Client: The target is a DUF6624 domain-containing protein from Streptosporangiaceae: MADDELRAELLKRMKVDQDIREPADEPLNQERMAEWKNLERDNTAWLRSMVVMRGWPLSSQVGEDGALAAWLLAQHADASPEIQCEFHRALSGAVARNETKPAHLAYLEDRVRVNSGRPQLYGTQFFNEVAASDHTR

The starting design is an 86-residue minibinder: MILNSEEINEDELAELIALLREALEEYLEDEDDSVEIEYDEDTKVLNIEILKNGKILSARVDLSSPENAKLFYSFAKYISKEPLFI

Modelled complex:
Amino acid sequence: MADDELRAELLKRMKVDQDIREPADEPLNQERMAEWKNLERDNTAWLRSMVVMRGWPLSSQVGEDGALAAWLLAQHADASPEIQCEFHRALSGAVARNETKPAHLAYLEDRVRVNSGRPQLYGTQFFNEVAASDHTR
Amino acid sequence: MILNSEEINEDELAELIALLREALEEYLEDEDDSVEIEYDEDTKVLNIEILKNGKILSARVDLSSPENAKLFYSFAKYISKEPLFI
């Protein structure tokens, strides 16, 4: 069943997440970094609530763009490794049902591994050696 | 099988590294940019370092089992034919 409200919320949250990450010319400061952390925390908590209540957002419910947005929010749940693992499990189920792209799972698997200090499976995540927390998209 | 798994085939490893290098080098357009790929036979970890715009970016890939090697090879081969950029 289509869920236009869930899709709209996913797209809104993805846009805000992308906007905060894209202004390359603006230097990061304490206020901007705090805003980033709060956004990540809020998005992670929101997505976890949705996954617990309704399961992983499926492309048949939220469209391909909504499914991409759900994956991206899970990908960026870096401050909450245990919750990111919950997302990984739920996303795996959606892939098995052909309701999200398999590449989304490959990326999230690598992100979870990197965040726990383990070598990757797919080589999708590159770190800046000078700044260990600087992840490429 | 995991603890005593067969090692990745030498020919498969060479092919994997060649595919990976080719894909990464297409991303690097500056003369000063470079890619270094090194396989550690003891740990069976593939180490990838990219020098791009004066920054060193790195990734470590677990090739310690045939299953891991197959996953990485299949994904690298898929990406090299139809790149998915994030």

Where do they meet?

Consultant: The binder's third strand runs along a target loop spanning Pro119 to Glu129, making backbone hydrogen bonds to Gln120, Phe127 and Glu129. Its second helix covers target Tyr122 and reaches Ala103, Ala106 and Tyr107 on a neighboring helix. All structures and binding effects here come from computation, with nothing measured.

Client: Taking the starting design as the baseline, what does I86P do at the binder's C-terminus?

Consultant: Predicted binding is essentially unchanged. Ile86 rests against target Tyr107, while proline finds no lasting partner, so that contact appears dispensable.

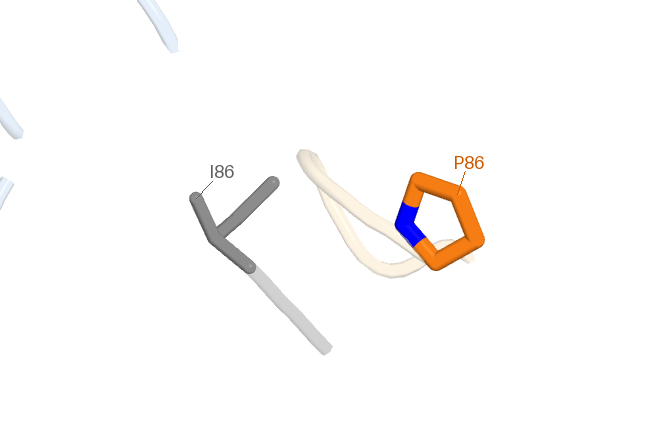
I86P, with no target residue near enough to draw; close-ups show old side chains in gray, new ones in orange and target residues in blue. Each close-up shows one of several predicted models, with close polar atoms joined by dashes; the text counts only contacts that most of the models share.

Client: And V61E, in the third strand?

Consultant: It is predicted to destabilize the complex severely. Val61 lies against target Leu121, whereas the mutant has no reliable docked arrangement. Burying a carboxylate beside leucine probably costs too much in lost hydration.

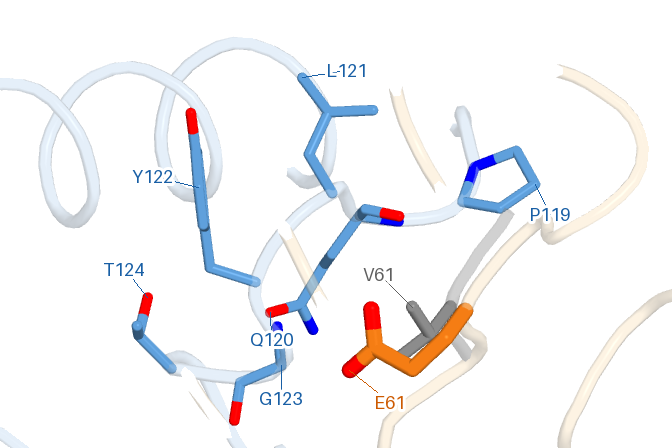
V61E overlaid on the baseline pose, near target Leu121 and Tyr122.

Client: What about I56F, earlier in that strand?

Consultant: The calculation is indifferent. Ile56 packs against target Glu129 and shares a backbone hydrogen bond with it; phenylalanine only grazes it. This end of the strand seems to contribute little.

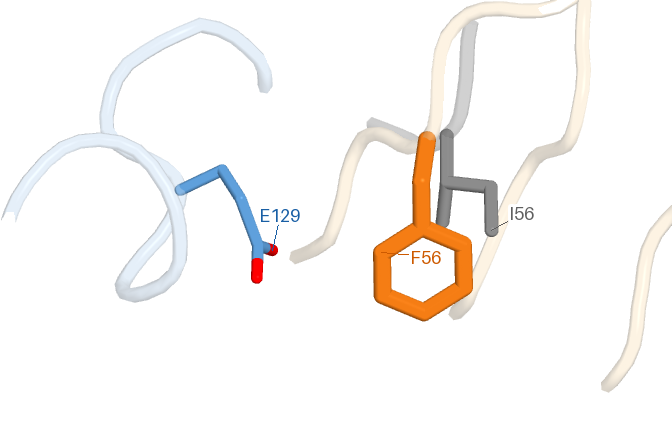
I56F beside target Glu129.

Client: How does D62N fare?

Consultant: The modelled interaction gets much weaker. Binder Asp62 forms a salt bridge with target Arg113, touches Pro119 and bonds to the Gln120 backbone. Asparagine is similar in size but neutral, and the mutant cannot be placed with confidence, which suggests the charge matters.

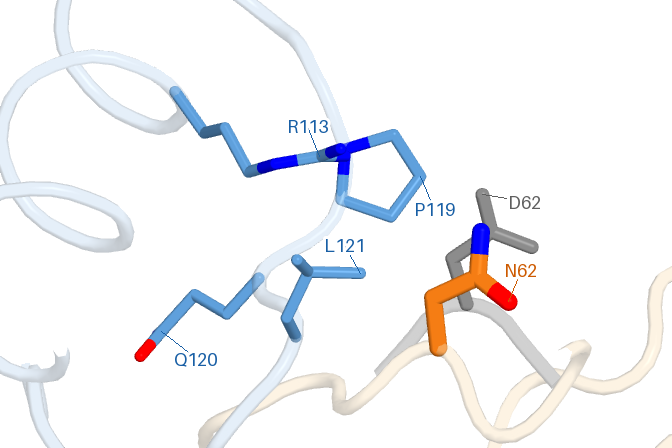
D62N with target Arg113, Pro119 and Gln120.

Client: Suppose R21Y in the first helix comes with I86R.

Consultant: Together they leave predicted binding about level. Binder position 21 has no steady target partner either way. Arg86 gives up the packing on target Tyr107 and merely brushes Gln18, Thr136 and Arg137. The baseline stays.

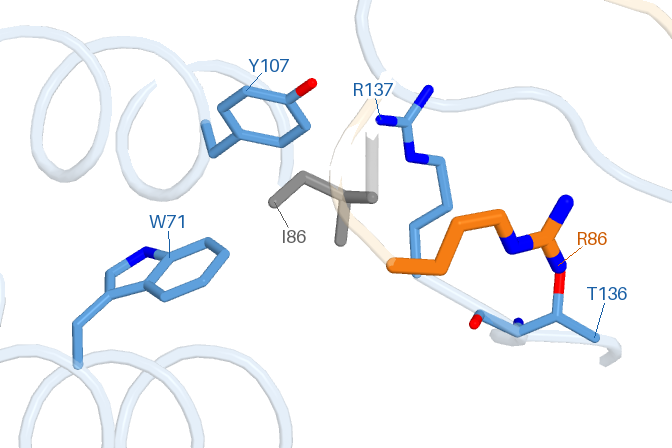
I86R with target Tyr107, Thr136 and Arg137.

Client: What happens with F72A, in the second helix?

Consultant: It is predicted to boost binding, and becomes the baseline. Phe72 packs against target Tyr122; alanine only skims Leu121, while binder Leu24 gains contact with target Phe126. Removing the ring may let the binder settle more comfortably against the loop.

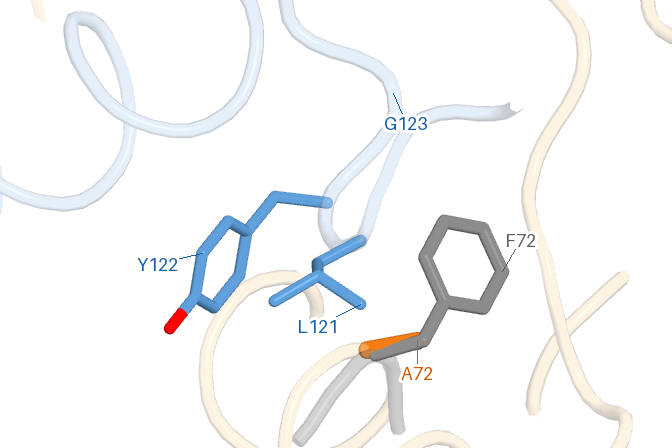
F72A near target Leu121, Tyr122 and Gly123.

Client: And A59Y, in the middle of the third strand?

Consultant: That mutant is strongly disfavored by the calculation. Ala59 sits against target Phe126, and with tyrosine no dependable pose emerges. A large ring probably cannot fit where the two backbones run so close.

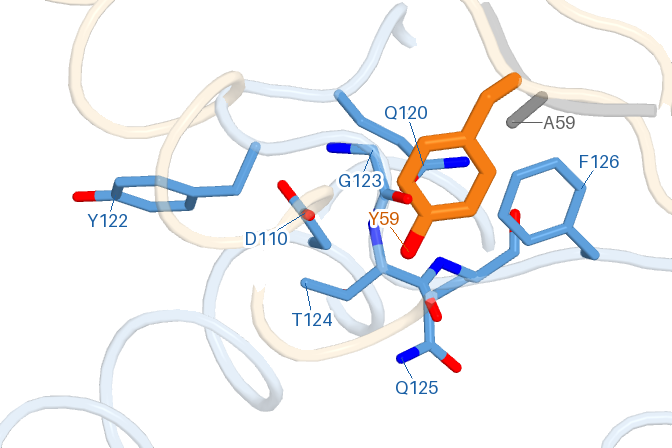
A59Y overlaid on the baseline pose, among target Gln120, Thr124, Gln125 and Phe126.

Client: How about S58V with R60H, on either side of it?

Consultant: The modelled interaction holds steady, so neither is kept. Valine loses serine's hydrogen bond to target Glu129 but packs against it and Phe127. The backbone bonds, from binder 58 to Phe127 and from 60 to Gln120, survive, and they may matter more than these side chains.

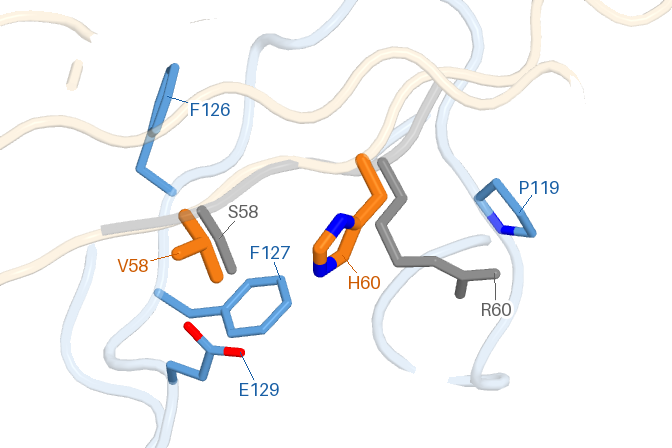
S58V and R60H with target Pro119, Phe127 and Glu129.

Client: What of L24M, in the first helix, with R60W?

Consultant: The pair is predicted to diminish binding sharply. Met24 touches target Phe126 as leucine does. Trp60 keeps the Gln120 backbone bond and adds packing on Phe127, while binder Ser58 stops packing on Glu129. The indole might crowd the strand pairing, but the two edits' effects cannot be separated.

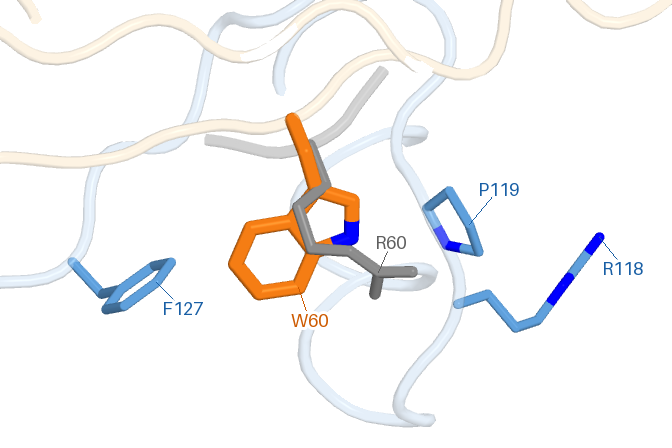
R60W with target Arg118, Pro119 and Phe127.

Client: What does F75L do in the second helix?

Consultant: Predicted binding drops steeply. Phe75 spans target Ala103, Ala106, Tyr107, Tyr122 and Thr124, and the leucine mutant has no trustworthy pose. A branched side chain may fit this patch poorly compared with a flat ring.

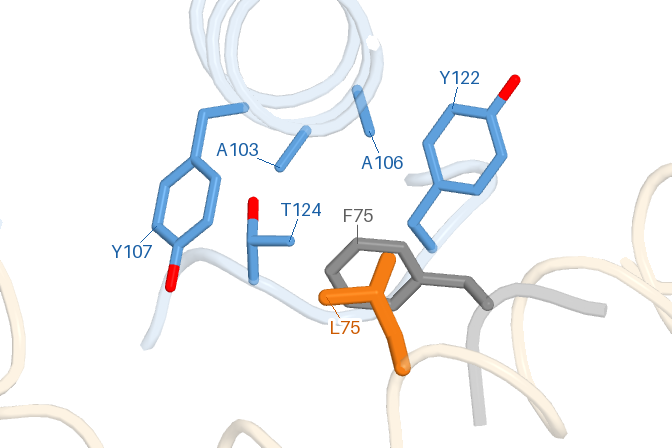
F75L with target Ala103, Ala106, Tyr107, Tyr122 and Thr124.

Client: And F75M together with S58T?

Consultant: The modelled interaction gets weaker. Methionine retains target Tyr107, Tyr122 and Thr124 but misses both alanines, although binder Leu71 picks up target Leu121. Thr58 keeps serine's hydrogen bonds while losing its packing on Glu129. Incomplete coverage by Met75 is plausible as a cause, but neither edit appears alone.

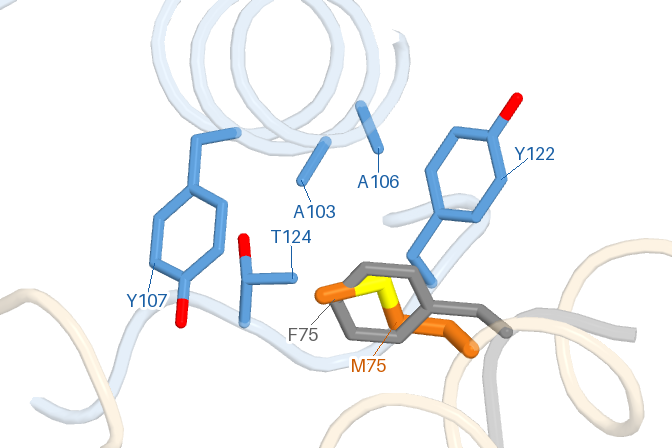
F75M with target Ala103, Ala106, Tyr107, Tyr122 and Thr124.

Client: What about E67K, near the start of that helix?

Consultant: It is predicted to destabilize the complex greatly. Neither glutamate nor lysine makes a persistent target contact, so the contacts offer no explanation. Reversing the charge could disturb the helix or longer-range electrostatics.

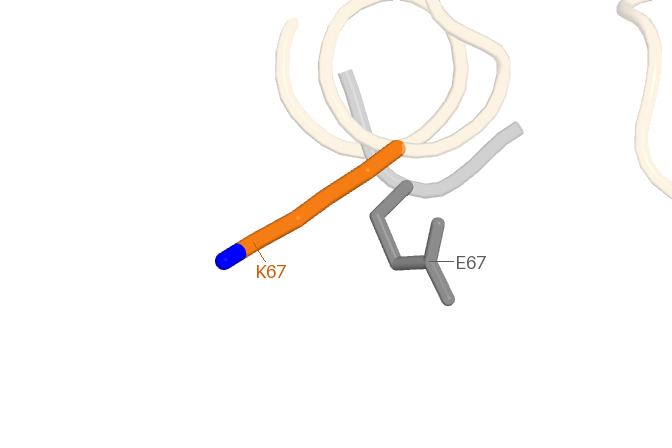
E67K, with no target residue near enough to draw.

Client: How does I50L, in the second strand, compare?

Consultant: It makes no real difference to predicted binding, and the baseline stands. Both isomers pack against target Phe126. Binder Ile56 loses its hold on Glu129, again at no apparent cost.

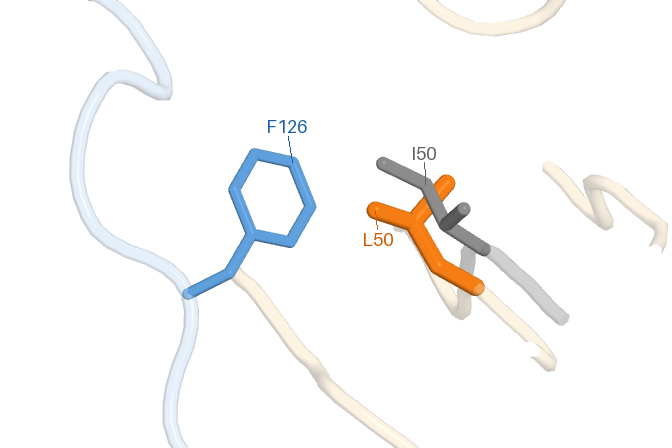
I50L beside target Phe126.

Client: And D62I?

Consultant: The calculation disfavors it heavily. Isoleucine preserves the packing on target Pro119 and the Gln120 backbone bond, but cannot form the Arg113 salt bridge. Like asparagine, it lacks the negative charge, which strengthens the case for aspartate here.

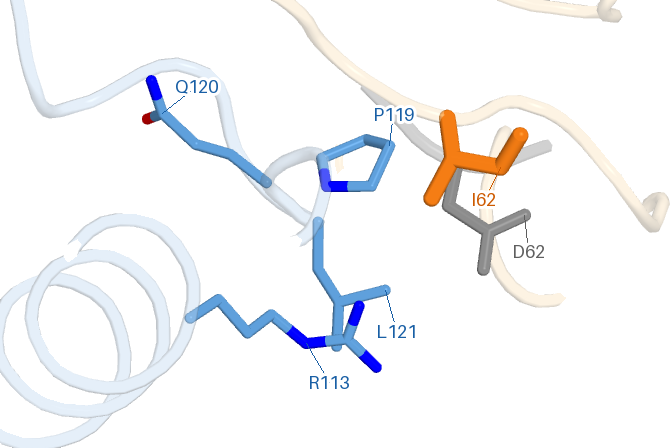
D62I with target Arg113, Pro119 and Gln120.

Client: What if I50L comes with L84P, in the binder's tail?

Consultant: This mutant is predicted to stabilize the complex, and both edits enter the baseline. Leu50 still meets target Phe126. Leu84 packs on target Ala103 and Tyr107, whereas proline only grazes Tyr107. Binder Val45 and Leu71 gain target Pro119 and Leu121 respectively, while Ile56 stops packing on Glu129 and Phe75 on Ala106. Since I50L alone is neutral, proline is the likely contributor, perhaps by restricting the tail's flexibility.

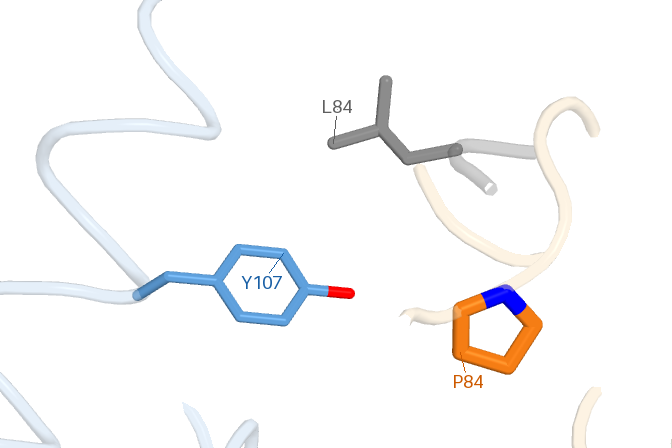
L84P near target Tyr107, with the old binder overlaid on the new pose.

Client: Where does A72Q lead?

Consultant: To a much weaker modelled interaction. Alanine lightly touches target Leu121 and Tyr122; glutamine packs on Tyr122 and hydrogen-bonds to its backbone. Binder Arg60 and Phe75 gain contacts too, but Leu71 loses target Leu121 and Ile86 loses Phe126. With alanine also favored over phenylalanine, bulk here probably props the helix away from its preferred position.

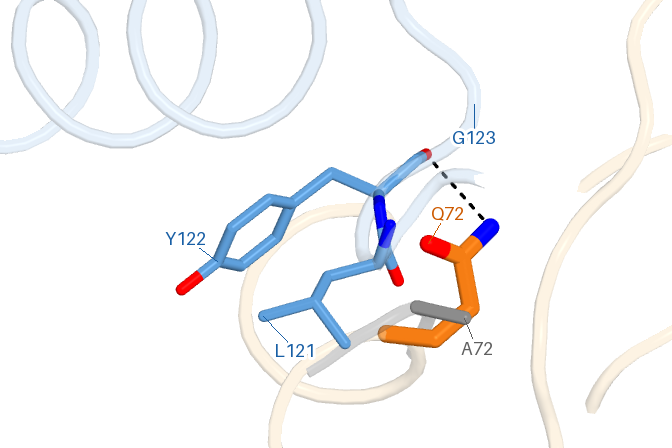
A72Q with target Leu121, Tyr122 and Gly123.

Client: And F75G?

Consultant: The calculation favors it, making it the new baseline. Phe75 now covers target Tyr107, Tyr122, Gly123 and Thr124, while glycine scarcely reaches Tyr122. However, binder Tyr78 gains packing on target Ala106 and Tyr122, and Ala72 gains a backbone bond to Leu121. Binder Phe85 lets go of Tyr107, and Asp62 of Pro119. Removing the side chain seemingly lets the helix approach and Tyr78 take over, whereas leucine and methionine may neither replace the ring nor clear the space.

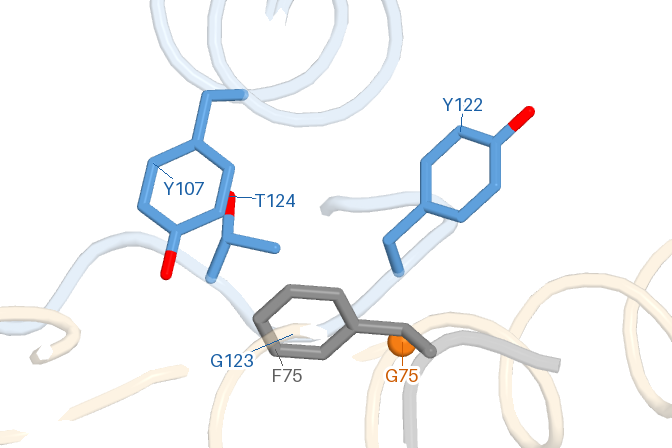
F75G with target Tyr107, Tyr122, Gly123 and Thr124.

Client: What about I79V, one turn along?

Consultant: Predicted binding barely moves, so Ile79 stays. Either side chain packs against target Thr124, and binder Phe85's loss of contact with Phe126 has little apparent effect.

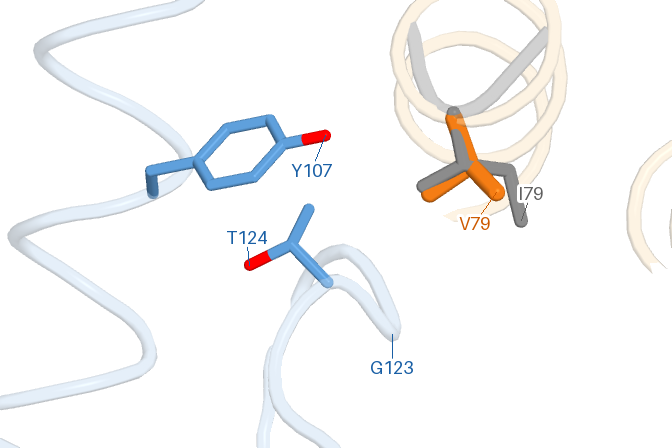
I79V with target Tyr107, Gly123 and Thr124.

Client: Which design comes out best overall?

Consultant: The one carrying I50L, F72A, F75G and L84P. It has a confidently modelled interface and is predicted to bind far better than the starting design: MILNSEEINEDELAELIALLREALEEYLEDEDDSVEIEYDEDTKVLNIELLKNGKILSARVDLSSPENAKLAYSGAKYISKEPPFI

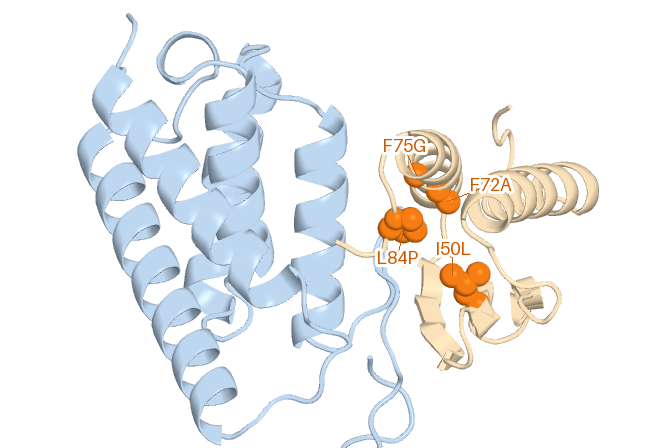
The final complex, with the target in pale blue, the binder in pale orange and side chains that differ from the start as orange spheres.

Client: So what does this target want from a binder?

Consultant: The predictions favor a strand that pairs with the target loop, with binder 58 bonding to the Phe127 backbone and 60 and 62 to that of Gln120. Position 59 is best kept small, 61 hydrophobic and 62 an aspartate, although the Val61 contact and the Arg113 salt bridge are not steady features of the final model. Target Phe126 is surrounded by nonpolar binder residues: Leu24, Ile48, Leu57, Ala59, Pro84 and Phe85.

On the second helix, the calculation prefers alanine at 72 and glycine at 75. Binder Leu71 then covers target Leu121 and Tyr122, Tyr78 covers Ala103, Ala106 and Tyr122, and isoleucine or valine at 79 meets Thr124. In the tail, proline is favored at 84, and the backbone hydrogen-bonds to target Tyr107 and Arg111.

The things to avoid are bulk at 59 or 72, a negative charge at 61, a neutral residue at 62, lysine at 67 and medium-sized aliphatic side chains at 75, with tryptophan at 60 also suspect. Throughout, a close fit appears to count for more in the predictions than extra contacts from any one side chain.